An exposed β-strand poses a particular chemical problem for a binder: its backbone needs precisely aligned hydrogen-bond partners, while the side chains around it must be accommodated without prying those partners away. The site considered here, on a DUF4424 domain-containing protein from an unclassified Mesorhizobium, combined such strands with aromatic and charged side chains.

The target sequence: MRLRIMALALVALTGRVLASQVQGVEECRNITSDPERLACYDAIPTSGGEKAPVQLAKSFYNVLARDTYRGINAPRIELHVAFANSTDKPVKALSVLIRIRDAFGDDVLVTEAKMDIDIEPHTQSSATPYFYWEDNEFDPGSAYRRILNPVSSKTAQTDVTVKKILYRDGSVDSY

The starting 77-residue minibinder: QRRYEYEVRAPDRDGELLAMVSADSRDEAKAIVEEELEDADPDITEASMYRLNGNVAVPVLAARKDDDGRITWKPLD

In silico complex, binder last:
């Protein structure tokens, strides 16, 4: 039994991995034994990698009827979001996957979106920024129509998963 | 050349649409909002500017008109 194997296990247990946890694809590629390499790949999380160090901190919906006095020219649904930046680096933008399910757990909307958002290190943003979907009476399959009932009845199950982080220094991390 | 779209609400972030602005720069967008505030109801002394990209609205700047009629800008939280 080689000390290097125990040292790798000790590093994993010390919590030194601040931004990443668990094995990546590159670590698996370097394994020469086919069964061990396959086992390494099988251990990679199915959610597309390690958990992002920028996470949804809070969200809420506003359901708005048409109101021309307020400049709302079509009914709309707003999803307000706040993110917590657990890194030492200022964030400039996020790419996210928005997944909204009904009360039965069935997907009613799965979509990608990008948000320009400045988040200082070790802070939480406000929930002022939002995603929105407007009604279009000529599109019964629109996002607005698909999410209206679960959102209005307050039974929607909402997940906003960070997929990419653009930092102010220009680097990009993917998850 | 990149153009940006802005949604401007008054008197605050919960207020009605003051302007939809298409501009090549933040400075151009600010100039348009200042004209809209000068022409608006005198009781409207604040405006909130959001940048639009697809179906995303993000806050960028807030304008305030002081007692002297000067308009100042600060980050919109």
């Amino acid at each position: 039994m080689r000390l290097r194997i125990m040292a790798l296990a000790l590093v994993a247990l010390t919590g030194r991995v601040l931004a990443s946890q668990v094995q990546g694809v590159e670590e698996c590629r370097n394994i020469t034994s086919d069964p061990e390499r396959l086992a390494c790949y099988d251990a990679i999380p199915t959610s597309g990698g390690e958990k992002a160090p920028v996470q949804l901190a809070k969200s809420f919906y506003n359901v708005l009827a048409r109101d021309t006095y307020r400049g709302i020219n079509a009914p709309r649904i707003e999803l307000h979001v706040a993110f917590a930046n657990s890194t030492d680096k200022p964030v400039k933008a996020l790419s996210v996957l928005i997944r909204i399910r009904d009360a039965f757990g069935d997907d009613v909307l799965v979509t990608e979106a990008k948000m320009d958002i400045d988040i200082e290190p070790h802070t939480q943003s406000s929930a002022t920024p939002y995603f929105y979907w407007e009604d279009n009476e000529f599109d019964p399959g629109s996002a607005y129509r698909r999410i209206l009932n679960p959102v209005s009845s307050k039974t929607a199950q909402t997940d906003v998963t960070v997929k990419k982080i653009l930092y102010r220094d220009g680097s990009v991390d993917s998850y | 050349q990149r153009r940006y779209e802005y949604e401007v609400r008054a008197p605050d972030r919960d207020g009605e649409l003051l302007a939809m602005v298409s501009a090549d720069s933040r400075d151009e967008a600010k100039a348009i909002v200042e004209e809209e505030l000068e022409d608006a109801d005198p009781d409207i002394t604040e405006a909130s500017m959001y940048r639009l990209n697809g179906n995303v609205a993000v806050p960028v700047l807030a304008a305030r008109k002081d007692d002297d009629g000067r308009i100042t800008w600060k980050p919109l939280d």

All structures and effects were computed by prediction, not measured. Initially, the backbones of binder Asn55 and Ala57 paired with target Tyr132 and Tyr130, respectively, and binder Val56 packed against target Met115 and Phe131. Each variant carried mutations in the binder and was compared with the reference, the best design up to that point.

N53R/K74E appeared to improve predicted binding and became the reference. Binder Asn53, on the third strand, had made no lasting contact, whereas the longer, positive arginine formed a salt bridge with target Asp116. Binder position 74 stayed off the interface, so the bridge was the likelier cause, although it was not tested alone.

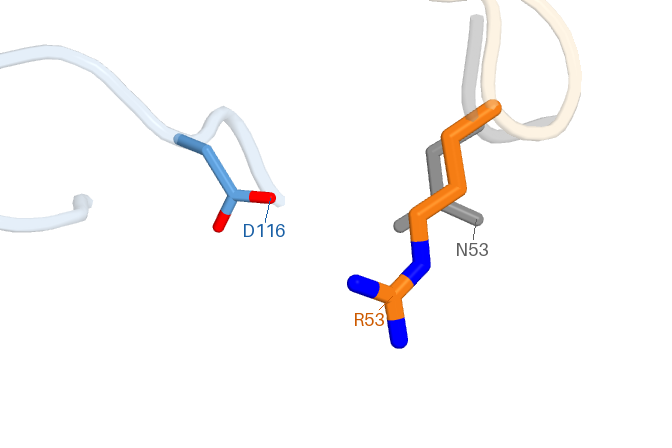
N53R beside target Asp116, with the old side chain gray, the new one orange and the target blue. Throughout, dashed lines are the polar contacts of just the one model drawn; a bond that most other predictions lack is treated as absent in the text.

P59Q/D77K was evaluated for its effect on binding, and the prediction was strongly unfavorable. Binder Pro59, on the fourth strand, had packed against target Thr128 and Pro129, while the backbone of the binder's terminal Asp77 hydrogen-bonded to target Ser126 and Thr128. The variant could not be placed reliably, perhaps because glutamine lacked proline's compact ring or because of the charge reversal.

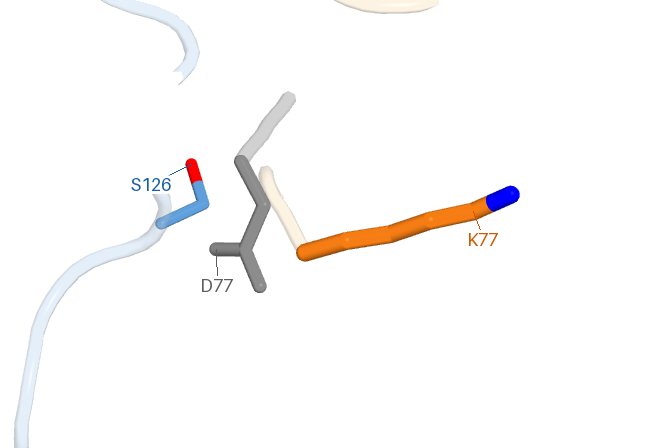
D77K near target Ser126, with the variant superposed on the earlier pose.

Carrying E7D/A57I, the binder was predicted to bind far worse than the reference. Binder Glu7, on the first strand, had only grazed target Arg76 and Tyr130, but binder Ala57 both paired with and packed against that tyrosine. No dependable complex emerged. A branched isoleucine may have crowded the strand pairing, though the shorter acid could also have contributed.

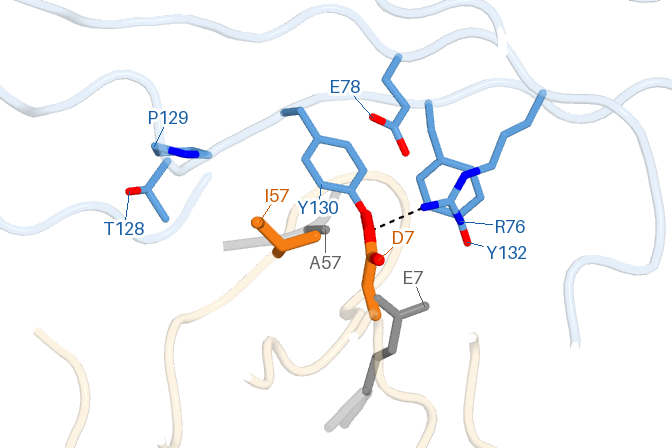
E7D/A57I amid target Arg76, Glu78, Tyr130 and Tyr132.

Following R51A/R53Y, the modelled complex was less stable. Both binder arginines had formed salt bridges with target Asp116. Ala51 made no lasting contact, while Tyr53 packed on the aspartate and hydrogen-bonded to its backbone. These neutral contacts apparently did not make up for the lost charge pairing.

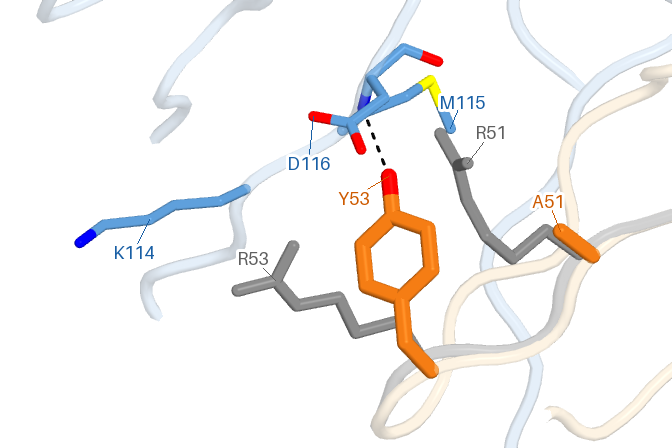
R51A/R53Y beside target Lys114, Met115 and Asp116.

R13Y/V56T appeared to impair predicted binding severely. Binder Arg13, in a loop, had bridged to target Glu78 and packed on target His80, albeit near the positive target Arg76. Tyrosine removed that charge, while threonine put a hydroxyl where binder Val56 had met the nonpolar target Met115 and Phe131. The variant's position was too uncertain to show which mattered.

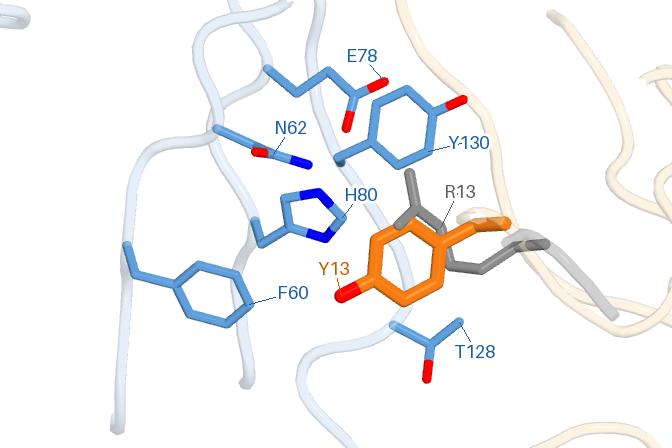
R13Y near target Glu78, His80 and Tyr130.

For V21F/Y50R, the predicted effect on binding was favorable, and this variant became the reference. On the binder's third strand, Arg50 preserved the tyrosine's packing against target Thr128 and Tyr130 and added a hydrogen bond to the backbone of that threonine. Arginine suits such a spot, with a long stem for packing and a tip that donates hydrogen bonds. Binder Phe21 made no steady contact, but an indirect contribution remained possible.

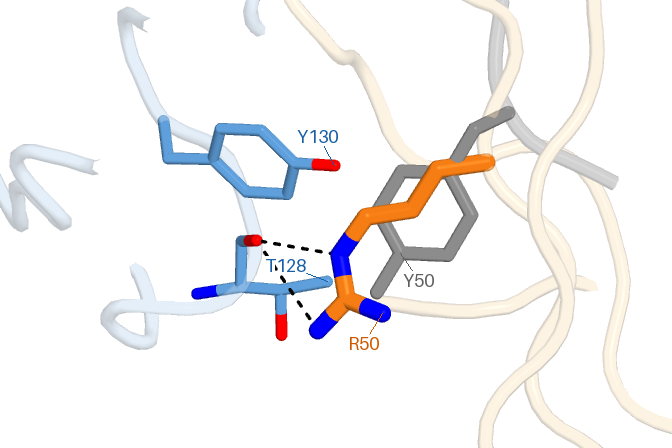
Y50R against target Thr128 and Tyr130.

With E7V/L17M, the binder was expected to bind worse than the reference. Binder Glu7 had hydrogen-bonded to and packed on target Tyr130, which valine hardly reached. In the binder loop, Met17 still packed on target Ile72 and now also on target Arg70, but lacked the backbone hydrogen bond that Leu17 had made to that arginine. Binder Met20 also lost its backbone pairing with target Arg70, so lost hydrogen bonds plausibly explained the decline.

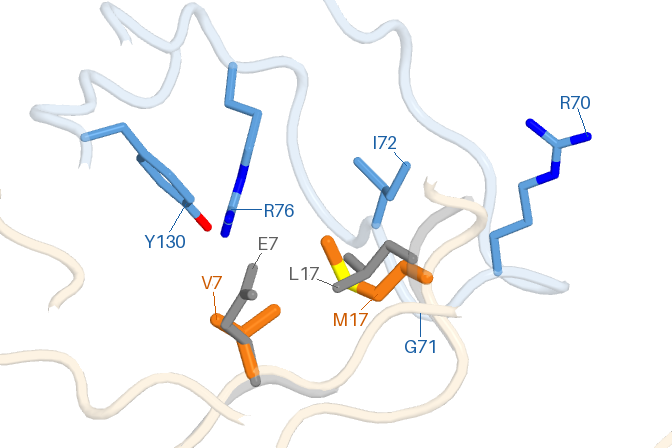
E7V/L17M near target Arg70, Ile72 and Tyr130, with the old binder superposed on the new pose.

Following P11Y/S22Y, the computed complex was far more stable, and both mutations entered the reference. Neither binder position had contacted the target steadily; afterward Tyr11 still did not, and Tyr22 merely brushed target Gly71, Arg76 and Glu134. Such light contact could hardly explain the gain. Elsewhere, binder Glu7 gained a salt bridge with target Arg76, and binder Arg9 packed on and hydrogen-bonded to target Tyr130. Replacing proline, a poor strand residue, may have helped position the first strand.

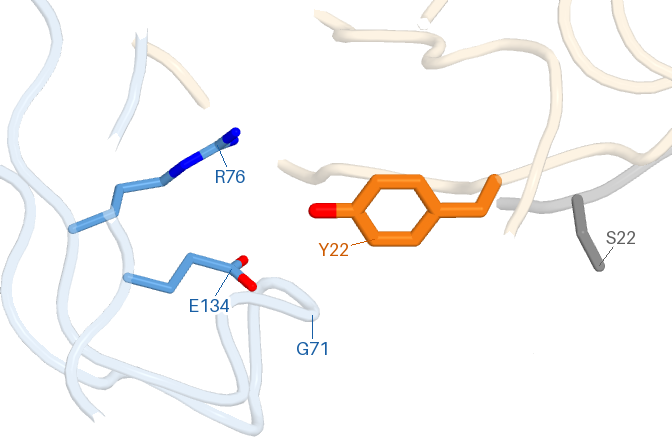
S22Y near target Gly71, Arg76 and Glu134.

R50I/V56T appeared to weaken predicted binding. Binder Ile50 could not donate the arginine's hydrogen bond to target Thr128 and scarcely reached target Tyr130. Binder Thr56 retained valine's packing on target Met115 and Phe131, showing that its shape could fit, although its hydroxyl may have been costly there. The salt bridge from binder Arg51 to target Asp116 also disappeared.

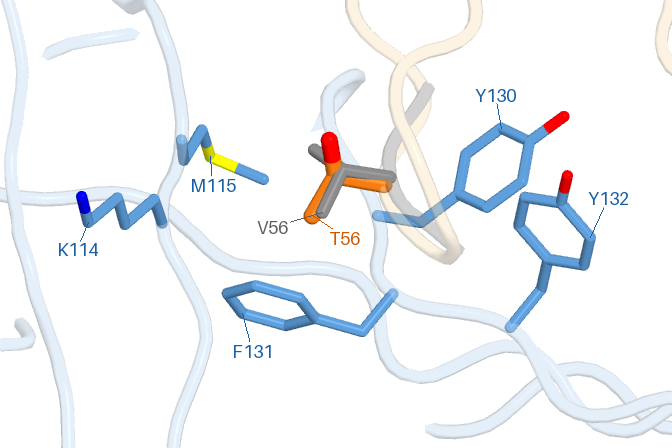
V56T beside target Met115 and Phe131.

E5A/R50F was assessed next, and the predicted effect was about neutral, leaving the reference unchanged. Binder position 5 lay off the interface. Binder Phe50 gave up the hydrogen bond but packed on target Thr128 and Tyr130, suggesting that a broad ring could substitute for arginine. The bridge from binder Arg51 to target Asp116 vanished here too, without an evident net penalty.

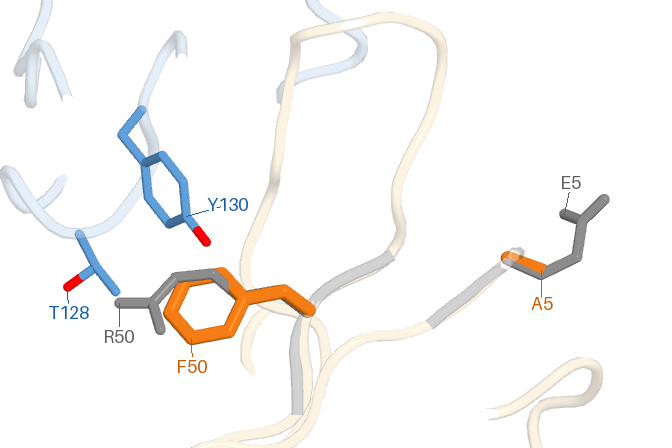
E5A/R50F, with target Thr128 and Tyr130.

Bearing R51N/A57E, the binder was predicted to bind much worse than the reference, and no trustworthy pose was found. Asparagine removed the charge with which binder Arg51 had engaged target Asp116. Glutamate introduced bulk and charge where binder Ala57 had lain against target Tyr130, probably a poor fit for so close a contact.

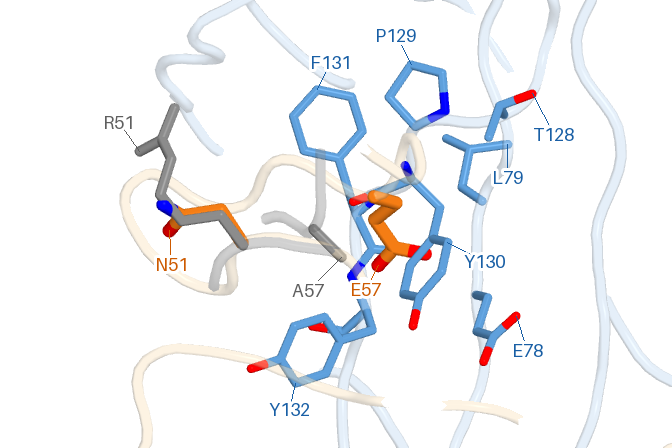
R51N/A57E near target Glu78, Tyr130 and Tyr132, with the variant superposed on the earlier pose.

After N55L/A57I, the modelled complex was much less stable, and its geometry was uncertain. Binder Asn55, in the loop before the fourth strand, had bonded to the backbone of target Tyr132 through both its own backbone and its side chain. Leucine could not supply the side-chain bond, and isoleucine again enlarged binder position 57 beside target Tyr130.

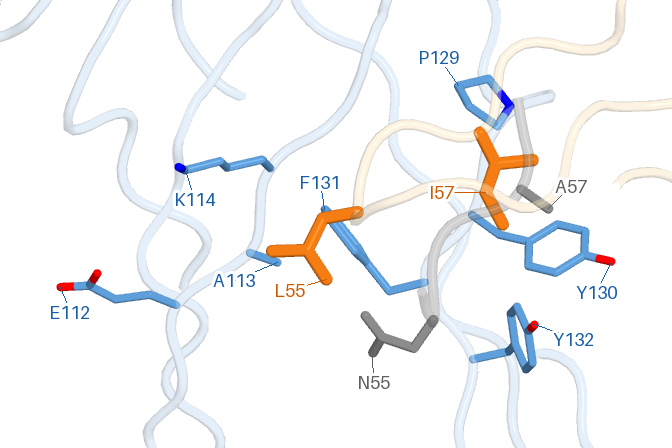
N55L/A57I near target Tyr130, Phe131 and Tyr132, with the variant superposed on the earlier pose.

E7F/N55D appeared to reduce predicted binding sharply, leaving no credible pose. Phenylalanine could replace neither binder Glu7's salt bridge with target Arg76 nor its hydrogen bond to target Tyr130. Aspartate preserved the size of binder Asn55 but lacked its amide donor, which may have mattered against the backbone of target Tyr132.

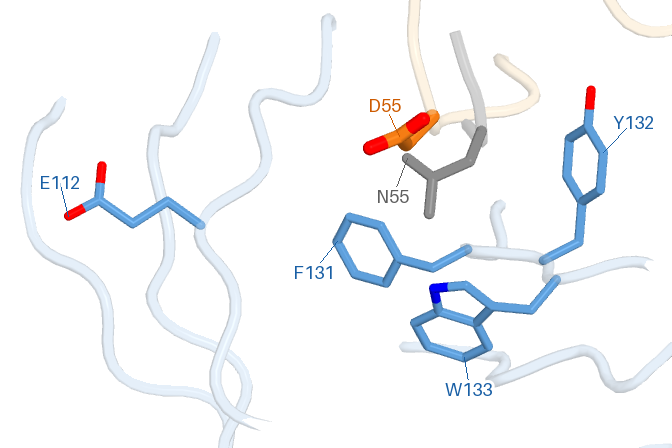
N55D near target Glu112 and Tyr132, with the variant superposed on the earlier pose.

For E7I/N55V, the prediction was strongly unfavorable. The binder shifted, neither new side chain held a steady contact, and binder Arg51 lost target Asp116. Nonpolar, branched residues had replaced the polar partners of target Arg76, Tyr130 and Tyr132, plausibly releasing the binder from its alignment.

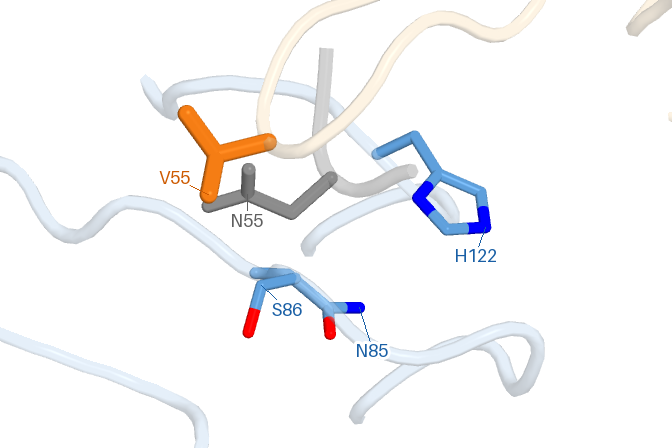
N55V with target Asn85, Ser86 and His122, the old binder superposed on the new pose.

Carrying L52G/A57T, the binder was expected to bind far worse than the reference and could not be positioned with confidence. Binder Leu52 had only skimmed target Tyr132, but glycine may have loosened the third strand. Threonine, though smaller than isoleucine, still put a branch where binder Ala57 had met target Tyr130.

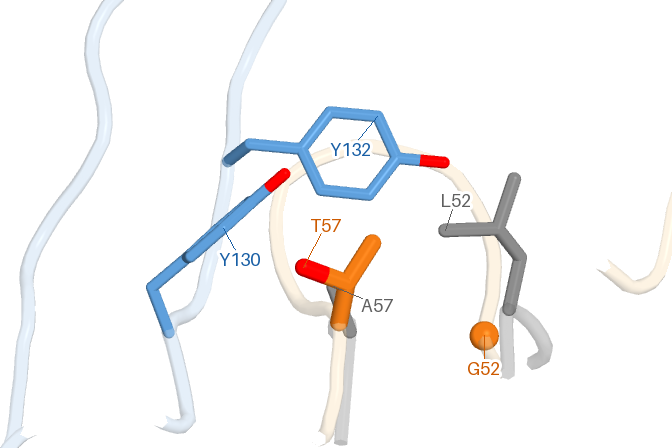
L52G/A57T beside target Tyr130 and Tyr132, with the variant superposed on the earlier pose.

Following A19V/L52I, the computed complex was about equally stable, and the reference was retained. Binder Val19 packed on target Arg70 and binder Ile52 on target Tyr132, where their predecessors had made only glancing contact. The extra packing brought no net gain, possibly because binder Glu7 also came near the like charge of target Glu78.

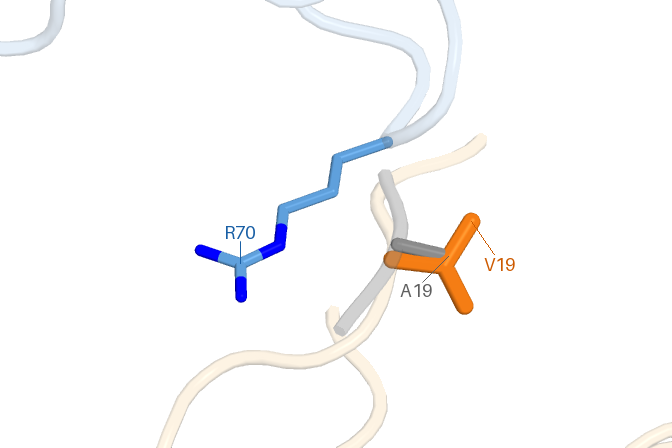
A19V against target Arg70.

N55L/A57V appeared to impair predicted binding greatly. Both binder residues kept their backbone pairing and even added packing, Leu55 on target Ala113 and Phe131, and Val57 on target Tyr132. However, the asparagine's side-chain bond was gone, as were hydrogen bonds from binder Arg50 to target Thr128 and binder Gly54 to target Tyr132. Added nonpolar contact seemingly could not compensate.

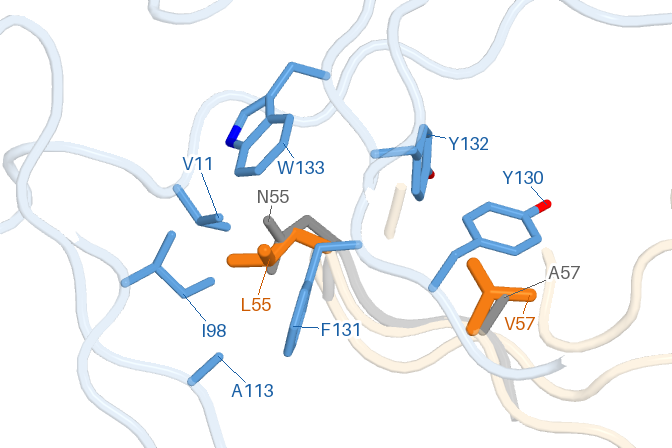
N55L/A57V near target Ala113, Tyr130, Phe131 and Tyr132, with the old binder superposed on the new pose.

The best design therefore combined N53R/K74E, V21F/Y50R and P11Y/S22Y. It was predicted to bind far better than the starting design, with a confidently modelled interface.

Its sequence: QRRYEYEVRAYDRDGELLAMFYADSRDEAKAIVEEELEDADPDITEASMRRLRGNVAVPVLAARKDDDGRITWEPLD

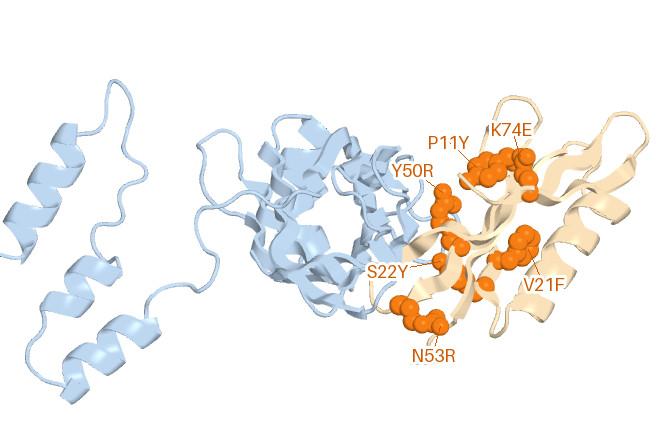
The final complex, with the target pale blue, the binder pale orange and side chains that differ from the start as orange spheres.

The predictions favored a binder that paired closely with the target strand at Tyr130 and Tyr132, using an amide at binder position 55 and a small alanine at 57. Every variant altering either fared far worse, although each carried a second mutation. Beside them, binder Val56 supplied nonpolar packing on target Met115 and Phe131, and binder Pro59 on target Thr128 and Pro129.

Around this core, the predictions favored glutamate at binder position 7 for target Arg76 and Tyr130, arginine at 9 for target Glu78 and Tyr130, and arginine or phenylalanine at 50. They also favored positive charge facing target Asp116, supplied in the final model by binder Arg51, and backbone bonds from binder Leu17 and Met20 to target Arg70. Tyrosines at binder positions 11 and 22 were favored as a pair, perhaps indirectly. The changes to avoid were larger side chains at binder position 57, stripping the positive charge opposite target Asp116, and trading the polar contacts of binder positions 7 and 55 for hydrophobic bulk.